User: A histidine sits on a helix near a lysine-glycine loop on the DUF2087 domain-containing protein from Alphaproteobacteria, with greasy and charged side chains around it. What would a small three-helix binder need to hold this surface? Here are the two sequences, each numbered from its first residue.
Target: MLGMQDKTIDNALLALRKQIIRAGGKGLNHVEVLLRQRGVDMPRVMPPKRQDAAKRGHMRLLVLEALIDGPKPLTGIAEYVSARRPEIDYSVAYTRCGQCLAKLRNAGRVRREGRMWRNRR
Starting binder: SNYAREFMKRLDALEKLFKEQGLDRFAKMIRRMKRALKKDSSEDTIEELLSRIKKIMKEVMKDLEAAENQ

Modelled complex:
């Protein structure tokens, strides 16, 4: 039996670590514990000095999470996201969710049926 | 076995990471994986759980890429 190293997992952990450091988000300790346990080198990450600092809250992932238990209209998806990102006004969340859903649809990840959005399984 | 024990530690850390990131349902998916591993620590089960984790981490990676390109 060979080792359990996996570049897909490690690269995603490194990318998440970079995002946490640049955005000042929570979870840095846990992501670094995971990387150390896997023996992955952790490079220096420059702090953000630009407006391109990573957005907080993982909007795309929250939209996908909202659809795990079944189809929802945009209002329901925005409510799900807004409850988990209270710093974002509902009207902004509604607009961003709509934009995110359009991008996910174009990528083949969700489908719109009338007013309802659903995971494309 | 030592292998399953080490894998369980990684699942626990990953669950906590997702909780800290506000990704409640991804954290729940990891918790269910921890329970499944406790019931069956075979190599086949671990390979299946790794496949599920890869799918989740691919979605995380796509999210991070989209944020940098926006």
């Amino acid at each position: 039996m060979l080792g359990m190293q996996d570049k897909t997992i490690d690269n995603a952990l490194l990318a998440l670590r970079k995002q946490i450091i640049r955005a000042g988000g929570k979870g840095l300790n846990h992501v670094e514990v995971l990387l150390r346990q896997r023996g992955v080198d952790m490079p220096r990450v420059m702090p953000p000095k630009r407006q391109d600092a990573a957005k907080r809250g993982h909007m795309r992932l929250l939209v996908l999470e909202a659809l795990i238990d079944g189809p929802k209209p945009l209002t329901g998806i925005a409510e799900y996201v807004s409850a988990r990102r209270p710093e974002i006004d509902y009207s902004v969340a509604y607009t961003r969710c709509g934009q995110c859903l359009a991008k996910l649809r174009n990528a083949g990840r969700v489908r719109r049926e009338g007013r309802m959005w659903r995971n494309r399984r | 076995s030592n292998y399953a024990r080490e894998f369980m530690k990684r699942l626990d850390a990953l669950e906590k990471l997702f909780k800290e990131q506000g990704l409640d349902r991804f954290a729940k998916m990891i918790r269910r994986m921890k329970r499944a591993l406790k019931k069956d620590s075979s190599e086949d089960t671990i390979e299946e759980l790794l496949s599920r984790i890869k799918k989740i981490m691919k979605e995380v990676m796509k999210d991070l890429e989209a944020a940098e390109n926006q």

Model: It needs side chains that match each patch, and single replacements help show which ones matter. Structures and verdicts alike are a prediction model's reading of the interface, not laboratory results. The starting binder has no pose the model trusts, so its contacts can't be described. Each replacement is compared with the incumbent, the best design so far.

User: Begin with the binder's third helix: Met61 to Lys. What does the methionine touch, and what does lysine do?

Model: No contact can be assigned to Met61 with any trust. The replacement is expected to enhance affinity, so the Lys61 design becomes the incumbent. Lys61 now lies against the target's Asn11, Ala12 and Ala15. A likely reason is that a long, charged side chain suits a patch that includes polar Asn11 better than methionine does.

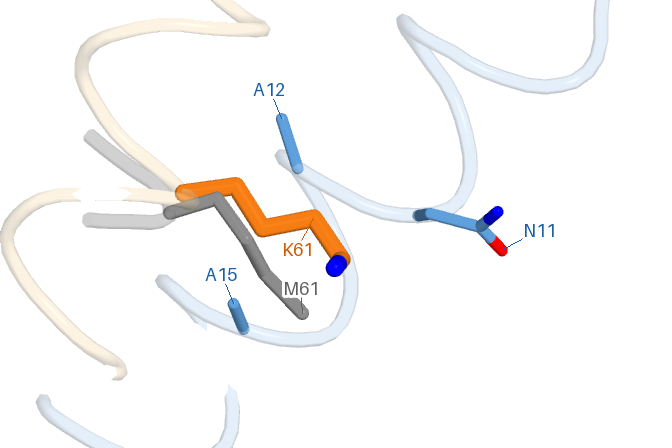
Met61 to Lys in close-up: old side chain gray, new one orange, and the target's Asn11, Ala12 and Ala15 blue. Throughout, dashed lines are the polar contacts of just the one model drawn; only those that persist from model to model count as bonds in the text.

User: Next round, on the binder's first helix: Arg10 to Phe. Arg10 sits near the target's Arg38, and two positive charges should repel. Does phenylalanine help?

Model: No, it is expected to reduce affinity by a large margin, and the incumbent stays. The model no longer settles on a trusted pose, so there are no new contacts to explain the loss. Perhaps a bulky, greasy ring suits these charged surroundings poorly, even though it removes the repulsion.

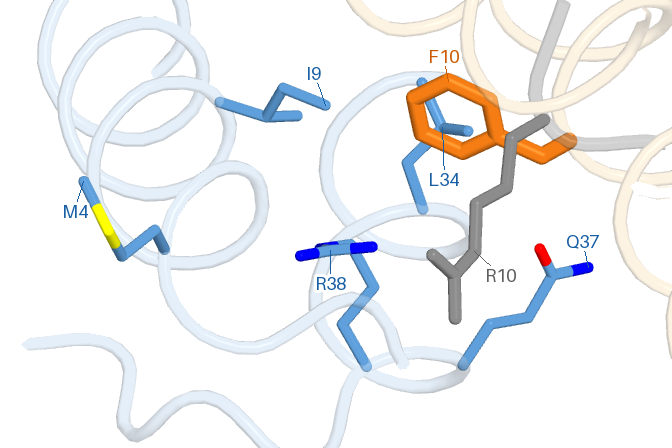
Arg10 to Phe in close-up, with the target's Met4, Ile9, Leu34, Gln37 and Arg38.

User: Now Glu20 to Asp, near the end of the first helix. The glutamate lies against the target's Lys26, Gly27 and His30. What does the shorter acid do?

Model: This replacement is expected to enhance affinity, and it is carried forward. Asp20 keeps Lys26 and Gly27 but gives up His30. Elsewhere, the binder's Gln21 gains a hydrogen bond to the target's Gln19, and the binder's Lys54 shifts from Asp6 to Gln5. The acid still suits Lys26 by charge, but the contacts don't clearly show why shorter is better.

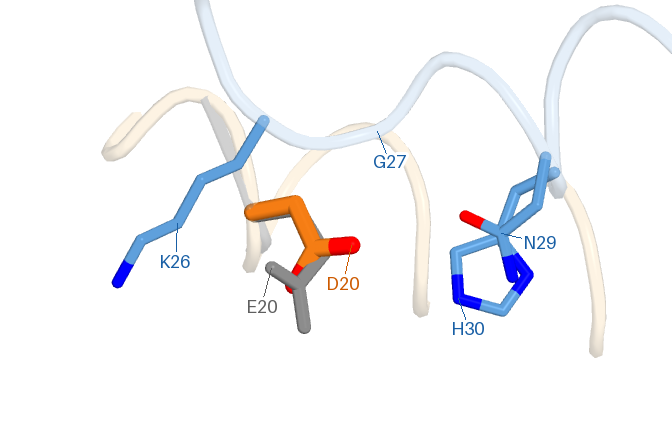
Glu20 to Asp in close-up, with the target's Lys26, Gly27, Asn29 and His30.

User: Gly22 is in the loop between the binder's first two helices, where its backbone hydrogen-bonds to the target's Arg84. What about Gly22 to Ser?

Model: Affinity is expected to be reduced, and by a lot, so the incumbent is unchanged. No trusted pose remains, and the fate of the Arg84 bond can't be read. Glycine has no side chain, so one plausible cause is that even serine's small one is unwelcome in this turn.

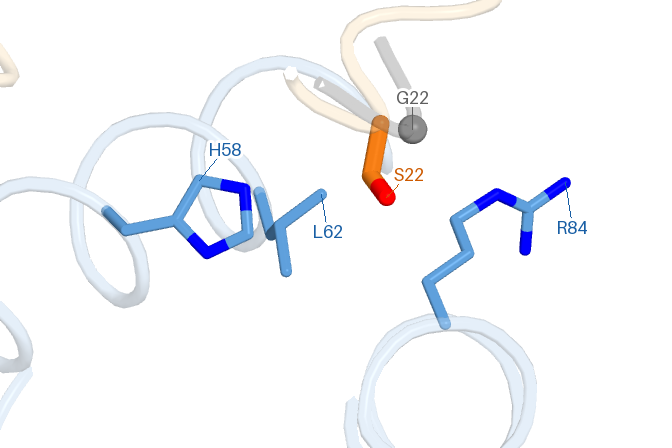
Gly22 to Ser in close-up, the variant laid onto the earlier design's pose, with the target's His58, Leu62 and Arg84.

User: Back on the first helix, Leu17 rests against the target's Leu16, Gly27 and Val31. How does Leu17 to Ala fare?

Model: It is expected to reduce affinity greatly; the incumbent holds. The trusted pose disappears along with the leucine's contacts. Alanine is greasy too, but much smaller, so it probably leaves too little surface to cover Leu16 and Val31.

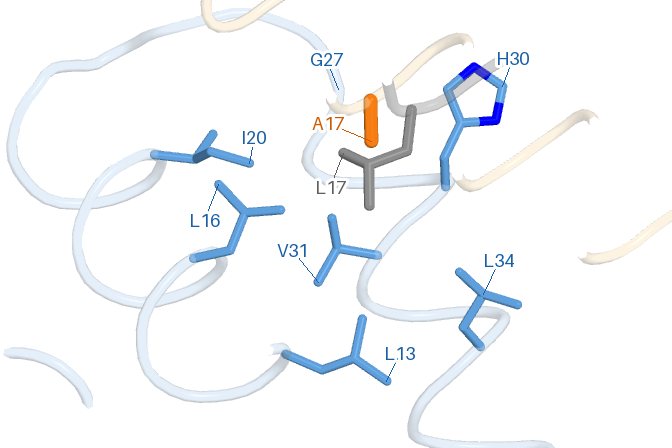
Leu17 to Ala in close-up, with the target's Leu13, Leu16, Ile20, Gly27, His30, Val31 and Leu34.

User: Asp20 in the incumbent touches Lys26 and Gly27. Suppose it goes from Asp20 to Leu?

Model: The model expects this to reduce affinity sharply, and it isn't kept. Leu20 actually touches more, reaching His30 as well as Lys26 and Gly27. The binder's Leu17 also gains His30, and Lys54 returns to Asp6 with a salt bridge. Against that, the binder's Asp63 loses its salt bridge with the target's Arg60. The likeliest cost at the site itself is the missing negative charge beside Lys26.

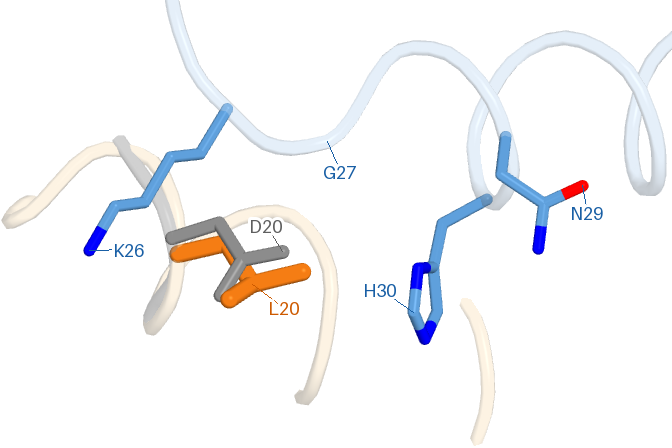
Asp20 to Leu in close-up, with the target's Lys26, Gly27, Asn29 and His30.

User: On to the second helix. Phe26 packs on the target's Ile68, and its backbone hydrogen-bonds to Glu65. What follows from Phe26 to Leu?

Model: The replacement is expected to enhance affinity, and Leu26 joins the incumbent. Leucine keeps Ile68, while the backbone bond to Glu65 is no longer seen. Lys54 moves from Gln5 to Asp6 and forms a salt bridge there. Leucine is still greasy enough for Ile68, and the new salt bridge may contribute, though the contacts don't settle the matter.

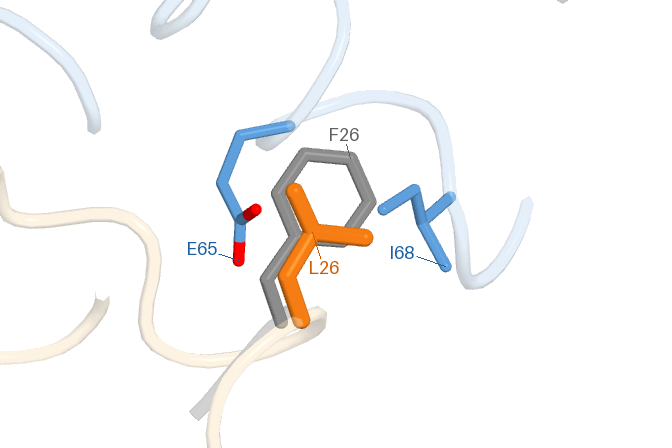
Phe26 to Leu in close-up, with the target's Glu65 and Ile68.

User: Leu23, in the loop after the first helix, nestles against the target's Leu61, Leu62 and Glu65. Methionine is also greasy, so what about Leu23 to Met?

Model: Even so, affinity is expected to be reduced by a large amount, and Leu23 stays. Met23 touches only Glu65. Farther off, Asp63 lets go of Arg60, and the binder's Glu68 loses its salt bridge with the target's Lys18. Similar greasiness seems not to be enough here; the shape of leucine may fit the two target leucines better.

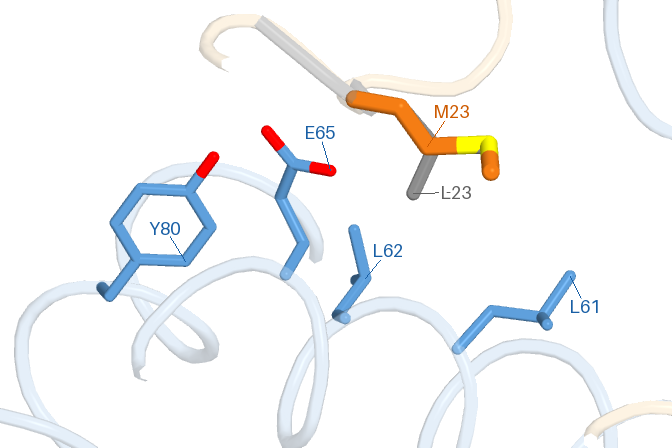
Leu23 to Met in close-up, with the target's Leu61, Leu62, Glu65 and Tyr80.

User: Lys54, on the third helix, packs on the target's Asp6 and Ile9 and makes a salt bridge with Asp6. What happens with Lys54 to Asn?

Model: A large reduction in affinity is expected, so the incumbent remains. There is no trusted pose in which to look for new contacts. Asparagine is polar but uncharged, and it can't replace lysine's attraction to Asp6.

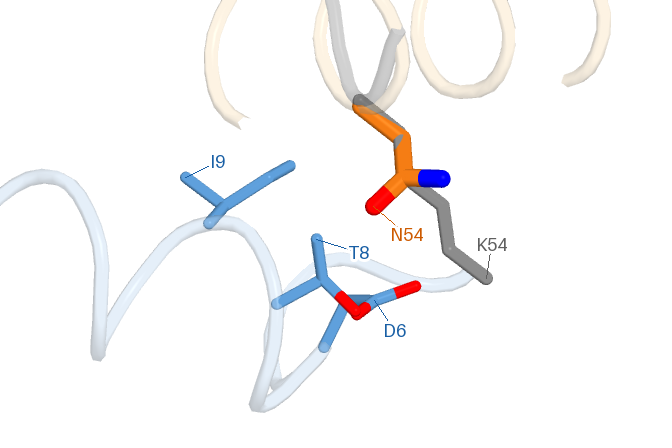
Lys54 to Asn in close-up, the variant laid onto the earlier design's pose, with the target's Asp6, Thr8 and Ile9.

User: Then take Lys54 to Val, which is greasy and might favor Ile9 over Asp6.

Model: That too is expected to reduce affinity strongly, and it is dropped. Again the model finds no pose it trusts. Valine might suit Ile9, but like asparagine it has no positive charge to offer Asp6, which is the simplest reading of both rounds.

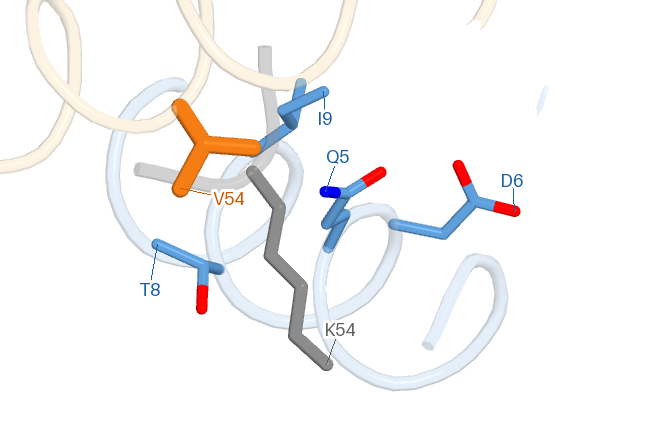
Lys54 to Val in close-up, with the target's Gln5, Asp6, Thr8 and Ile9.

User: In the current incumbent, Arg10 packs on the target's Leu34. What does Arg10 to Asn do?

Model: It is expected to leave affinity about the same, so the incumbent keeps its arginine. Asn10 still rests on Leu34. The position seems to accept a polar side chain with or without charge, in contrast to the phenylalanine tried earlier.

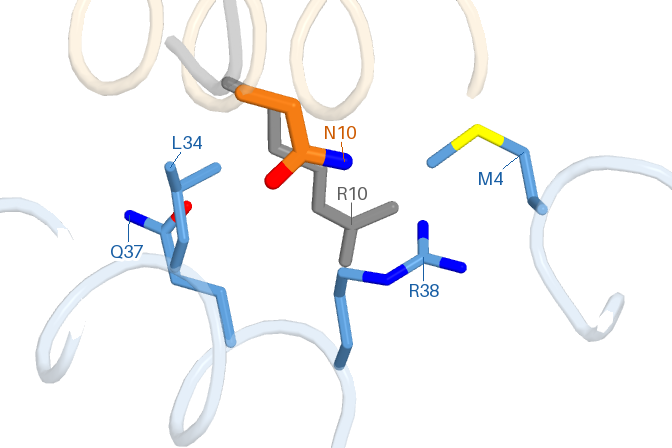
Arg10 to Asn in close-up, with the target's Met4, Leu34, Gln37 and Arg38.

User: This round has two replacements on the first helix: Ala13 to Thr and Gln21 to Met. Ala13 touches the target's Leu34. Gln21 packs on Ile20, its side chain hydrogen-bonds to Gln19 and to the backbone of Lys26, and its own backbone bonds to His58. What does the pair do?

Model: Together they are expected to enhance affinity, and both are carried forward. Thr13 reaches His30 and Val33 as well as Leu34. Met21 packs on Leu16 and Ile20 and keeps the backbone bond to His58, but the side-chain hydrogen bonds are gone. Asp20 gains a hydrogen bond to His30, while Gly22 loses its backbone bond to Arg84. Wider greasy contact is a reasonable explanation, but this round can't divide the credit between the two.

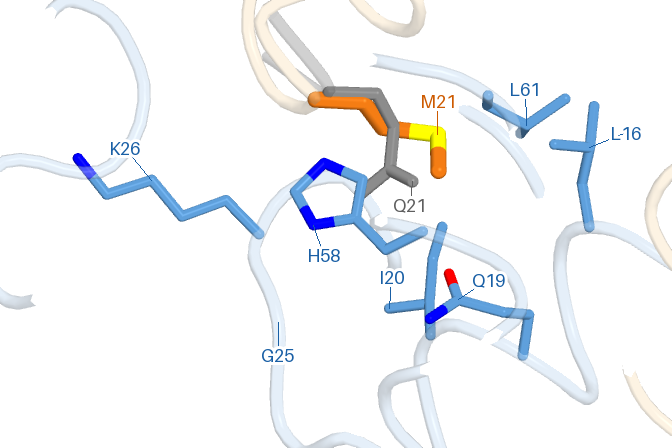
Gln21 to Met in close-up, with the target's Leu16, Gln19, Ile20, Gly25, Lys26, His58 and Leu61.

User: Lys61 packs on the target's Asn11 and Ala12, with leucines nearby. Could Lys61 to Phe make use of them?

Model: It does reach them, yet it is expected to reduce affinity by a wide margin, and Lys61 stays. Phe61 packs on Ala12, Leu16 and Leu61 but leaves Asn11. Leu26 gains Glu65 and the binder's Met29 gains Ile68, while the binder's Lys62 comes near Arg109, another positive charge. Ile53 loses Ile9, and Glu68 loses its salt bridge with Lys18. The added greasy contact doesn't appear to make up for losing lysine's charge and these other contacts.

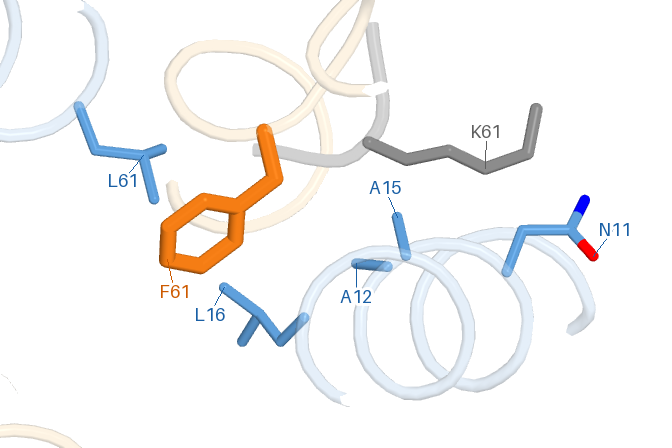
Lys61 to Phe in close-up, with the target's Asn11, Ala12, Ala15, Leu16 and Leu61.

User: Met21 now packs on the target's Leu16 and Ile20, with its backbone bonded to His58. What about Met21 to Ser?

Model: Affinity is expected to be reduced, so methionine is retained. Ser21 keeps the backbone bond to His58 but no longer packs on Leu16 or Ile20. Leu17 picks up Leu16, whereas the binder's Val60 loses it and Lys54 no longer packs on Asp6. Serine is probably too small and polar to cover the greasy pair.

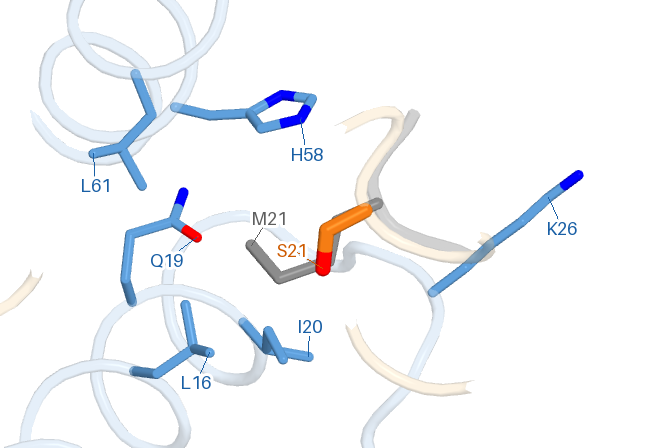
Met21 to Ser in close-up, with the target's Leu16, Gln19, Ile20, Lys26, His58 and Leu61.

User: On the third helix, Glu59 forms a salt bridge with the target's Arg109. Does Glu59 to Asp keep it?

Model: It doesn't, yet affinity is expected to be nearly unchanged, and the incumbent stands. Asp59 has no steady contact with the target, perhaps because its side chain is shorter. Lys54 also swaps Asp6 for Gln5 and loses its salt bridge. So neither bridge looks indispensable by itself, which means that charge pairing with Asp6 may be only part of why Lys54 matters.

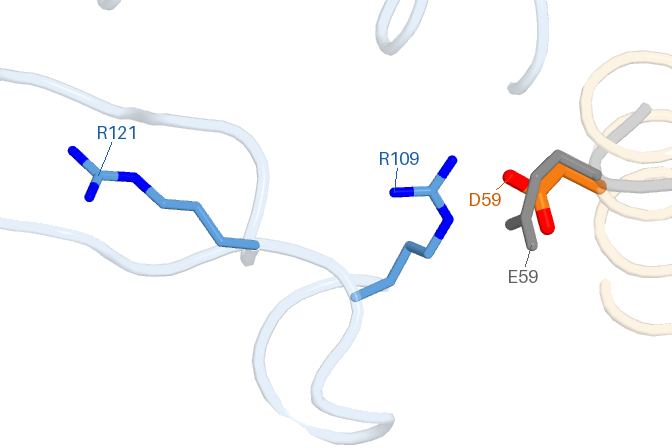
Glu59 to Asp in close-up, with the target's Arg109 and Arg121.

User: Lys58, one position earlier, makes only slight contact with the target's Thr8. What does reversing the charge do, Lys58 to Asp?

Model: Little overall: affinity is expected to stay about level, and the incumbent isn't replaced. Asp58 packs on Thr8, while Ile53 loses Ile9. Thr8 is uncharged, which may be why the sign of the charge matters so little here.

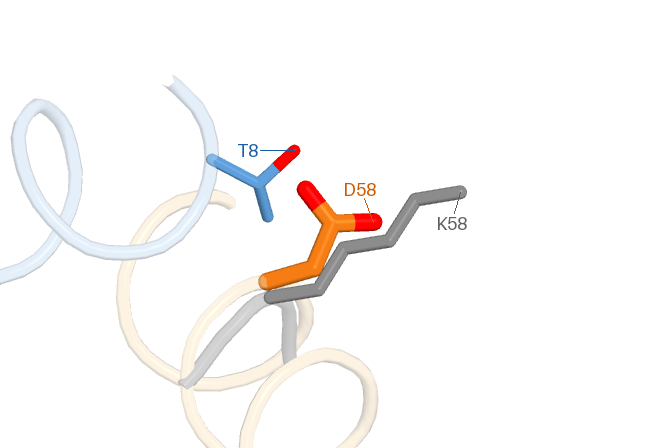
Lys58 to Asp in close-up, with the target's Thr8.

User: And Met21 to Lys? Lysine is long like methionine, but charged.

Model: The model expects it to reduce affinity heavily, and the incumbent keeps Met21. The trusted pose is lost, along with any readable contacts. A positive charge facing Leu16 and Ile20 is a likely problem, since length alone doesn't rescue the position.

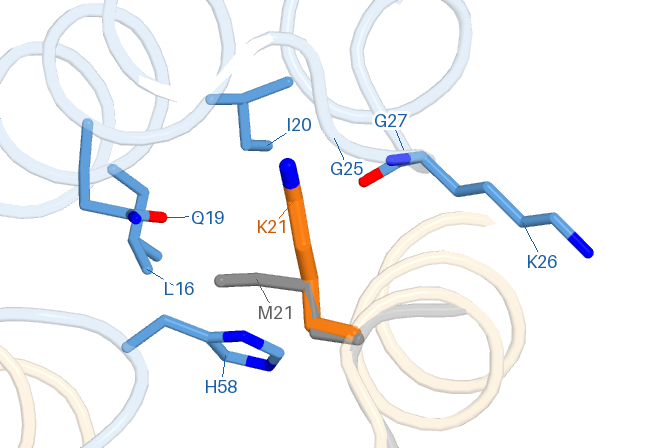
Met21 to Lys in close-up, the variant laid onto the earlier design's pose, with the target's Leu16, Gln19, Ile20, Lys26, Gly27, His58 and Gly25.

User: Which design is the best overall, and how does it differ from the start?

Model: It is the incumbent with Thr13, Asp20, Met21, Leu26 and Lys61. It is expected to enhance affinity by a large margin over the starting binder, and its predicted interface is confident.
Best design: SNYAREFMKRLDTLEKLFKDMGLDRLAKMIRRMKRALKKDSSEDTIEELLSRIKKIMKEVKKDLEAAENQ

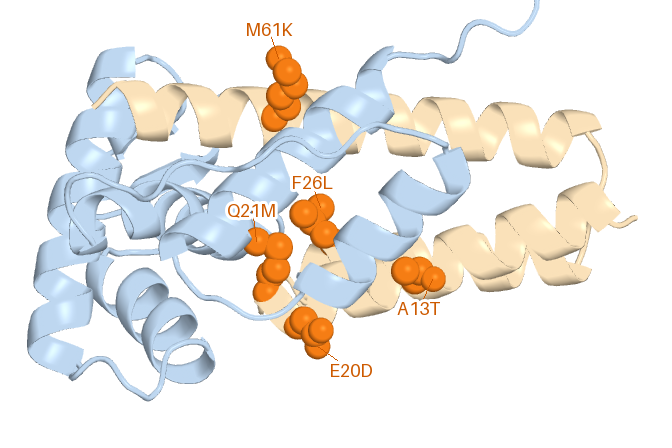
The whole final complex, target pale blue and binder pale orange, with the side chains that differ from the start as orange spheres.

User: So what does this target want from a binder?

Model: The predictions favor a greasy core with charges placed around it. On the first helix, position 17 wants a full-sized greasy side chain against Gly27 and Val31; alanine is too little. Position 21 favors methionine over Leu16 and Ile20, and serine or lysine there is best avoided. Its gain over glutamine came together with Thr13, so neither has proven credit. In the loop, leucine at 23 suits Leu61 and Leu62 better than methionine does, and glycine at 22 is safer than serine.

Position 20 wants an acid near Lys26, with aspartate favored over glutamate and leucine a poor choice. On the second helix, leucine at 26 is preferred to phenylalanine against Ile68. On the third, lysine is favored at 54, near Asp6 and Ile9, and at 61, beside Asn11 and Ala12; the uncharged side chains tried at either position do worse.

Some positions are more forgiving. Position 10 takes arginine or asparagine but not phenylalanine, 58 takes lysine or aspartate, and 59 takes glutamate or aspartate. The broader caution is that extra contacts don't guarantee a better design: Leu20 and Phe61 both touch more of the target's side chains, and both are predicted to bind much more weakly.